A leucine on the last helix of the target, a RelE-family toxin from the Parcubacteria group, lies at the middle of this binding site, with aromatic and other nonpolar side chains beside it and charged ones farther out. The binder is a helical minibinder of 91 residues. All structures and effects on binding described here are computed, and none has been measured.

Target sequence: MFMGYQYKTFFFGNVKEFINSLSLKDQEKVIGAATTLGNGEFRSVSVKQLKGELKELRVKRYRLIFFIHTNTICFIRIFIKKSQKTPKNEIELAEKIYKLYTNK

Starting binder: HLSKKIKKLVKKALKFLKEAQKKAEKKPPTPEILAVRKFAKKAIKIVEKAEEVSIEEFKKRLKKLLAKARKHKGLEEIIEIMEVIIEYLSN

Modelled complex:
């Protein structure tokens, strides 16, 4: 059991729209994994470190780029896995948005 | 009117929007690239006037443009820059 620590979750609009377009079964799996992260249970889901503060949540064929800022997990990108490497353009966009959001 | 934190955000967002506009101006004018030019220009105008309107009007203008932008492909950077601003203004 984690120390009872909980995070607020924030989904950027493009992430919400992508998830809403999925089957109900896939929506449940993606939202379930995000909820698990929000409960502080990082070891119960598949997470990859990307670059700096950027992390990747892996759920079936879906990949969500997120970062944690203060007490919020911010999901900024979602895409379908096409290779083992996260696409460079997704990382570059995520870095820009991270810097903007965190004032860095 | 705008907090120091939001002023700094607006300044950085404007820089990123102008960079996106310049990049699109150097590319062939496909329909997707024309949309980037159009929406970058509109977002820049709204953000440049952030201190000339109420916070509520600033948010309203961004949300209207955002709704139109979501109907196009290739506008992810512009959309997400606007979403960050809206999130800051809402909290």
């Amino acid at each position: 059991m984690f120390m009872g620590y909980q995070y607020k979750t924030f989904f950027f609009g493009n992430v919400k729209e992508f998830i809403n377009s999925l089957s109900l079964k896939d929506q449940e799996k993606v939202i379930g994994a995000a909820t698990t992260l929000g409960n502080g249970e990082f070891r119960s889901v598949s997470v990859k470190q990307l670059k700096g503060e950027l992390k990747e949540l892996r759920v079936k064929r879906y990949r969500l780029i997120f970062f944690i800022h203060t007490n919020t997990i911010c999901f900024i990108r979602i895409f379908i896995k096409k290779s083992q490497k996260t696409p460079k353009n997704e990382i570059e966009l995520a870095e820009k948005i991270y810097k903007l959001y965190t004032n860095k | 009117h705008l907090s120091k934190k939001i002023k700094k955000l607006v300044k950085k967002a404007l820089k990123f929007l102008k960079e996106a506009q310049k990049k699109a101006e150097k590319k062939p004018p496909t329909p997707e690239i024309l949309a980037v030019r159009k929406f970058a220009k509109k977002a820049i105008k709204i953000v440049e006037k952030a201190e000339e309107v109420s916070i509520e009007e600033f948010k309203k203008r961004l949300k209207k443009l955002l709704a139109k932008a979501r109907k196009h492909k290739g506008l992810e950077e512009i959309i997400e820059i606007m979403e960050v601003i809206i999130e800051y203004l809402s909290n």

Binder helix 1 lies against that leucine, L100, and the target's C-terminal tail. Binder helix 4 also reaches it and covers target F10, F12, I97 and Y101. Every substitution is in the binder, and each mutant is compared with the parent sequence, meaning the best design up to that point.

## V84A+N91Q

V84, on helix 4, rests against target F12, L100 and Y101, while the binder's last residue, N91, has no lasting contact. Predicted binding is improved, and both substitutions enter the parent sequence. A84 fits against target F12, I97 and L100, and Q91 hydrogen bonds to target H69 and the backbone of Y101. Alanine may let the helix settle closer while glutamine adds reach, but their contributions are not separated.

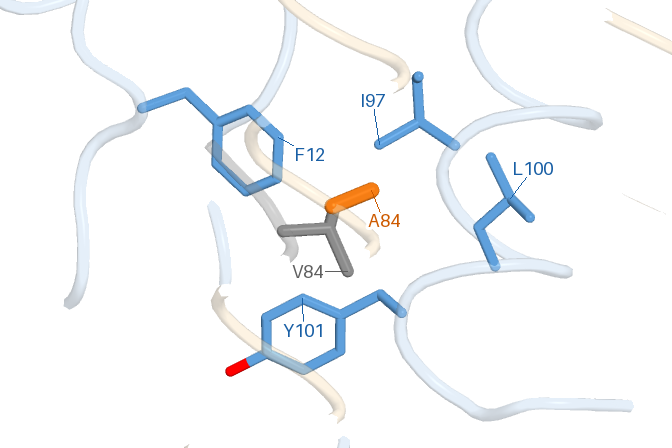
V84A among target F12, I97, L100 and Y101, with the old side chain gray, the new one orange and target residues blue. Throughout, dashed lines are the polar contacts of just the one model drawn; only those that persist from model to model count as bonds in the text.

## E77Q

E77, on helix 4, touches target L93 and forms a salt bridge with target K96. The mutant ranks lower. Q77 keeps the L93 contact but loses the bridge. Since the two side chains are nearly the same size, the negative charge is probably what matters.

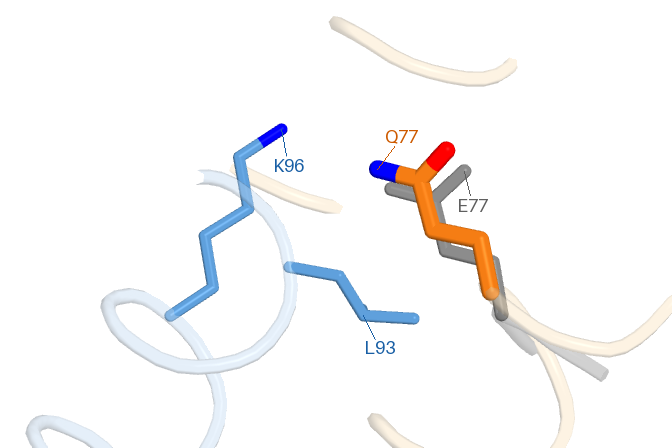
E77Q beside target L93 and K96.

## E83W+E87V

On helix 4, E83 touches target F12 and hydrogen bonds to the backbone of G13, while E87 lies against target F10 and Y101. The pair is predicted to be very damaging. Both new side chains meet the aromatic patch, but the G13 bond disappears, as does the one from binder Q91 to target H69. Tryptophan may be too bulky here, though valine, a poor helix former, could also be responsible.

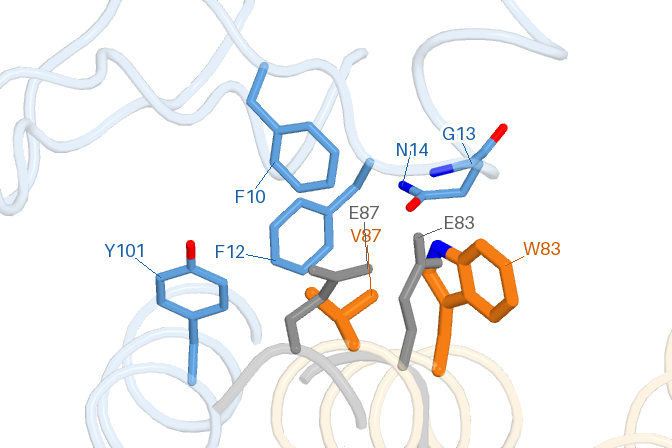
E83W+E87V near target F10, F12, G13 and Y101.

## K12W+F16D

On helix 1, K12 contacts target K99, N103 and K104, with a hydrogen bond to N103, and F16 covers target K96 and L100. Predicted binding is sharply reduced. The binder can no longer be placed reliably, so there are no new contacts to interpret. A carboxylate beside the target's leucine is a plausible cause, and the tryptophan's own effect is unknown.

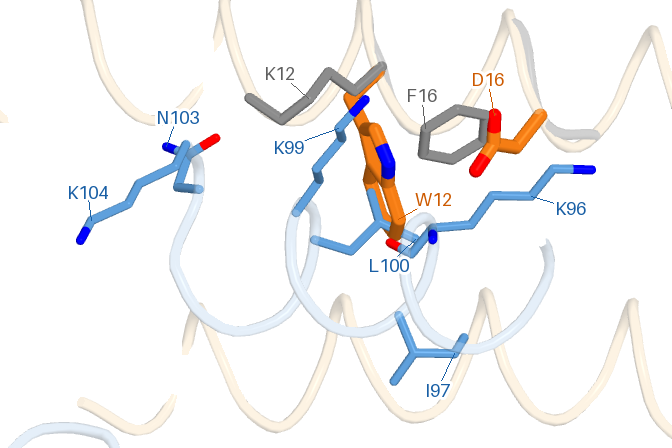
K12W+F16D laid onto the parent's pose, with target K96, K99, L100, N103 and K104.

## F16R

Here F16, the ring lying over target K96 and L100, is replaced alone. The substitution is predicted to destabilize the complex severely, and no dependable binding arrangement emerges. Arginine probably covers the leucine poorly and brings positive charge near the lysine. Together with the previous mutant, this suggests that position 16 suits neither charge.

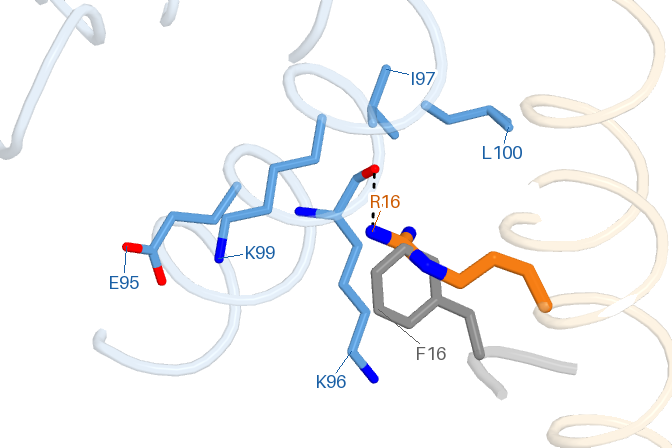
F16R near target K96, I97, K99 and L100.

## L9E+R70K

L9, on helix 1, touches target L100 and N103, and R70, on helix 3, only grazes target G13 and E17. Predicted binding is essentially unchanged, and the parent sequence is kept. E9 still touches target L100 and hydrogen bonds to N103, while K70 forms a salt bridge with target E17. Both substitutions may be neutral, or one may offset the other.

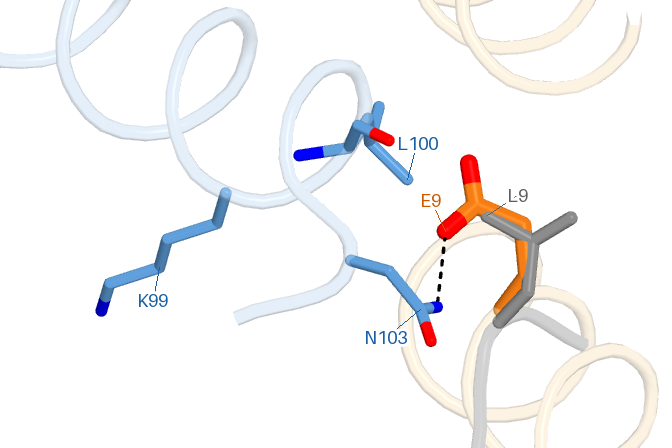
L9E beside target K99, L100 and N103.

## K12M

K12 runs alongside target K99, N103 and K104 and hydrogen bonds to N103. Methionine is predicted to boost binding and is carried forward. M12 gives up the hydrogen bond but keeps those neighbours and adds target L100. A flexible, uncharged chain likely buries the leucine better and avoids repulsion from the target's lysines.

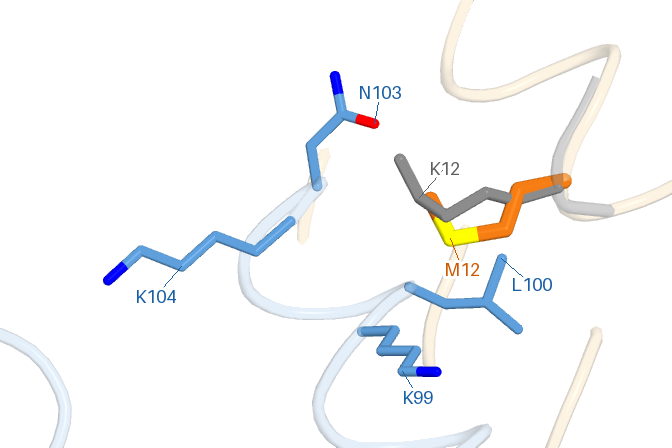
K12M among target K99, L100, N103 and K104.

## E83D

E83 leans on target F12 and hydrogen bonds to the backbone of G13. Shortening it is predicted to be tolerated, without a gain, so the parent sequence stands. D83 only brushes those residues, while binder E87 picks up target F12. That shift may compensate, or the original contacts may contribute little.

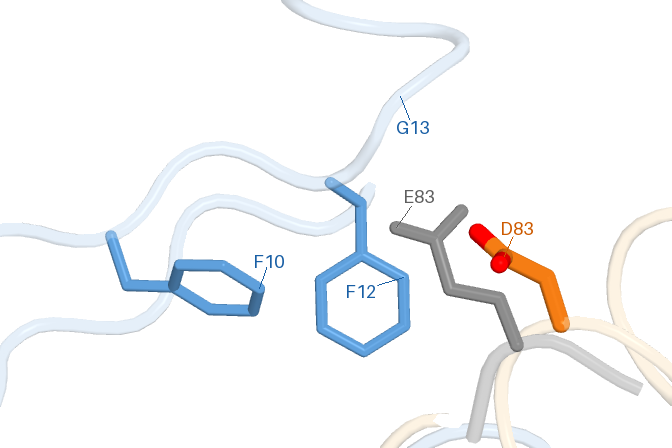
E83D near target F10, F12 and G13.

## A13H+E76Q

A13, on helix 1, is just within reach of target L100, and E76, on helix 4, makes only glancing contact with target R77. This mutant ranks far lower, and its placement on the target is uncertain. Histidine may not fit where alanine sits, close to the central leucine, but the lost charge at position 76 cannot be excluded as a cause.

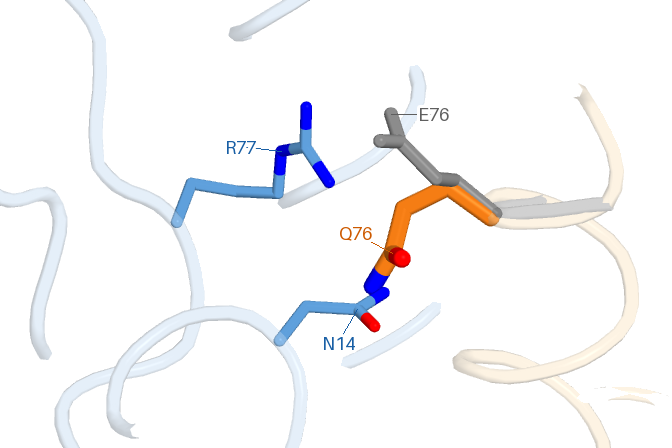
E76Q laid onto the parent's pose, with target N14 and R77.

## F16M+E83Y

F16 sits on target K96 and L100, and E83 engages target F12 and the G13 backbone. Together the substitutions are predicted to diminish binding. M16 and Y83 keep the same partners, so the direct contacts do not explain the drop. Losses elsewhere, including a salt bridge from binder E19 to target K96, may reflect a shift in fit.

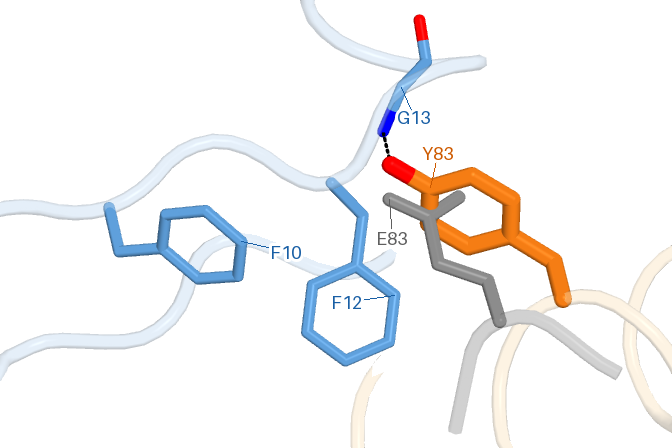
E83Y beside target F10, F12 and G13.

## E80K

E80, on helix 4, forms a salt bridge with target R77, hydrogen bonds to target N14 and touches target I97. Reversing its charge is predicted to be strongly damaging. K80 keeps the N14 bond and lies against target F12, L93 and I97, but its positive charge ends up near R77. Repulsion in this confined spot is the likely cost.

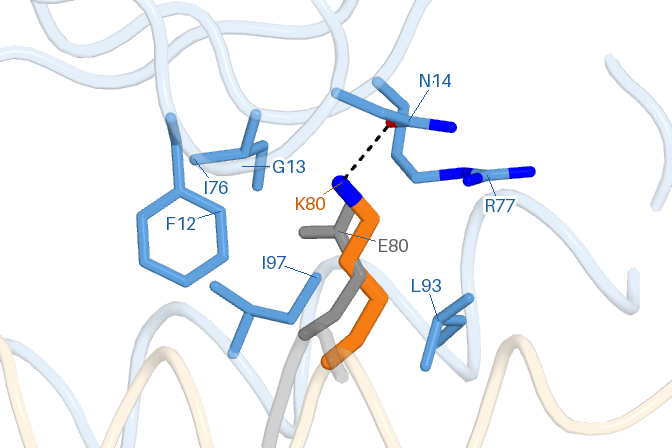
E80K among target F12, N14, R77, L93 and I97.

## K8W

K8, on helix 1, contacts target N103 and K104 and hydrogen bonds to the N103 backbone. Predicted binding is greatly reduced. W8 touches target K99, N103 and K104 without that bond, and binder L9 and M12 both lose their hold on N103. The large ring appears to disturb how the target's tail lies along helix 1.

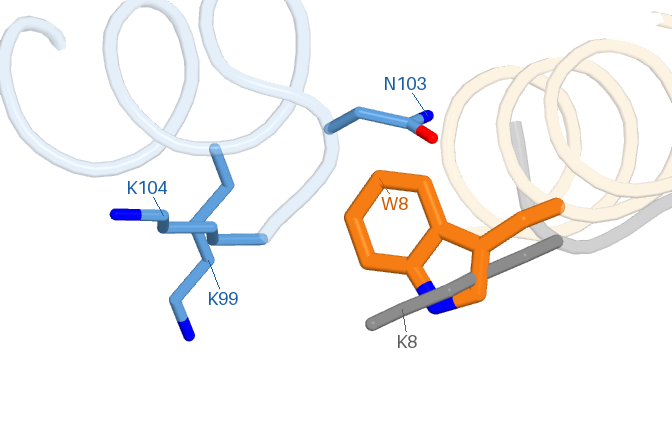
K8W near target K99, N103 and K104.

## A84T

A84 nestles among target F12, I97 and L100. With threonine there, the design ranks lower. T84 adds a contact with target Y101, but helix 1 loses contacts with target K96, N103 and K104. Threonine is branched like the original valine, so both results at this position fit a preference for a small side chain.

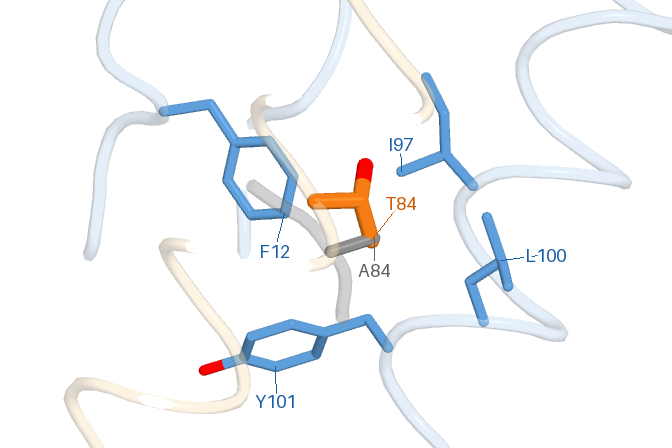
A84T among target F12, I97, L100 and Y101.

## L9Y

L9 lies against target L100 and N103, and its backbone hydrogen bonds to N103. Tyrosine is predicted to destabilize the complex markedly. Y9 keeps both neighbours and bonds to the backbone of target L100, but hydrogen bonds from binder K8 to target N103 and binder E80 to target N14 are lost. Since glutamate is tolerated here alongside R70K, bulk seems a likelier problem than polarity.

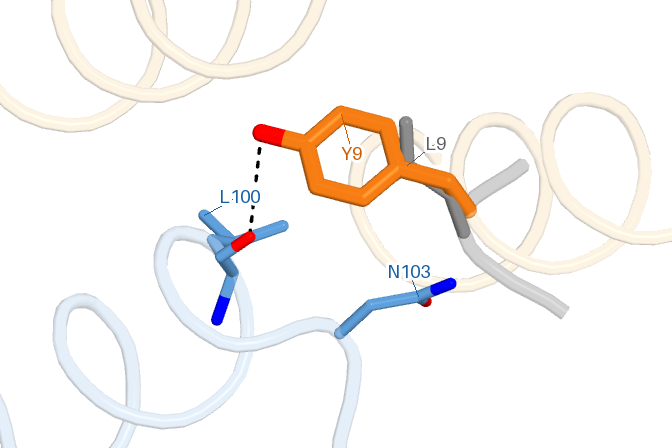
L9Y beside target L100 and N103.

## E80G

This substitution removes the side chain that pairs with target R77, hydrogen bonds to target N14 and touches target I97. It is predicted to be advantageous and joins the parent sequence. G80 scarcely reaches I97, but binder E83 now bonds to the N14 backbone, and binder R70 forms a salt bridge with target E17. The site may be cramped for a long side chain, with glutamate's charge partly repaying that cost and lysine's adding to it.

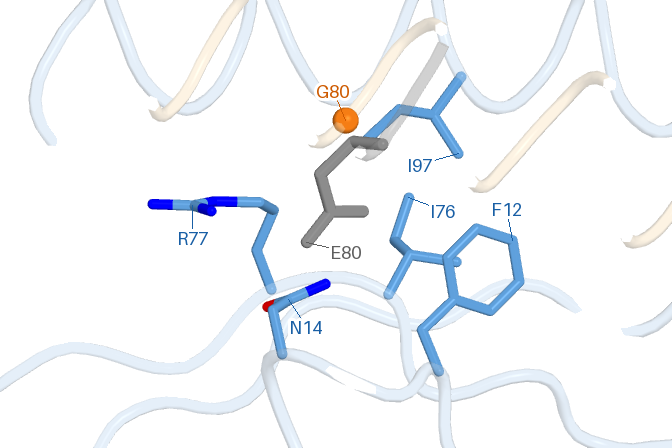
E80G near target F12, N14, R77 and I97.

## E52K+E83D

E52, on helix 2, makes no sustained contact with the target, while E83 now touches target F12 and hydrogen bonds to N14. Predicted binding is about the same, and neither substitution is kept. K52 stays out of the interface, and D83 bonds to the backbone of target G13 and N14. Either acidic residue seems able to serve at position 83.

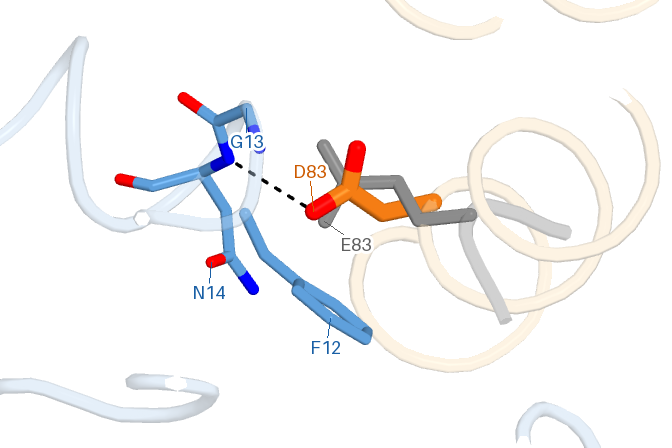
E83D beside target F12, G13 and N14.

## The resulting design

The best design carries K12M+E80G+V84A+N91Q. It ranks far higher than the starting binder, and its interface is predicted with confidence.

Final binder: HLSKKIKKLVKMALKFLKEAQKKAEKKPPTPEILAVRKFAKKAIKIVEKAEEVSIEEFKKRLKKLLAKARKHKGLEEIIGIMEAIIEYLSQ

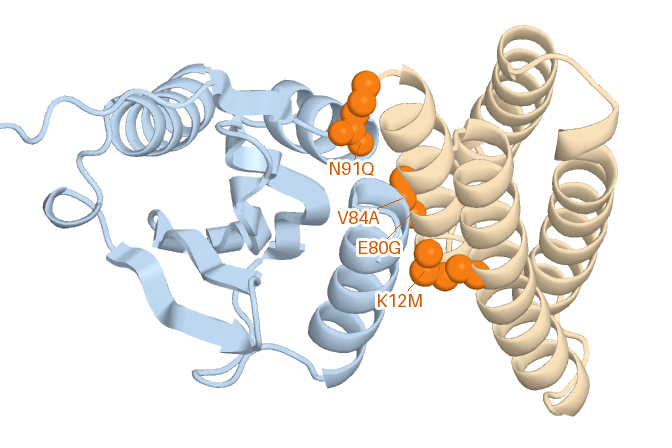
The whole final complex, with the target pale blue, the binder pale orange and the side chains that differ from the start as orange spheres.

## What this target wants

The predictions favor nonpolar cover for target L100, supplied by binder L9, M12, F16, I81 and A84. Methionine does better than lysine at position 12, and phenylalanine is the best-supported choice at 16. Where helix 4 crosses target I97, they favor small residues: glycine at 80 and alanine at 84.

Around this core, the favored design has an acid at 77 facing target K96, lysine at 8 bonding to the target's tail, and glutamate at 83, or equally aspartate, by the backbone of target G13 and N14. Binder E87, Y88 and Q91 surround target Y101, though none is tested alone.

The predictions argue against large aromatics at 8 and 9, positive charge at 16 and 80, a neutral amide at 77 and a branched side chain at 84. Aspartate at 16, histidine at 13 and aromatics at 83 are also suspect, but each appears only alongside a second substitution.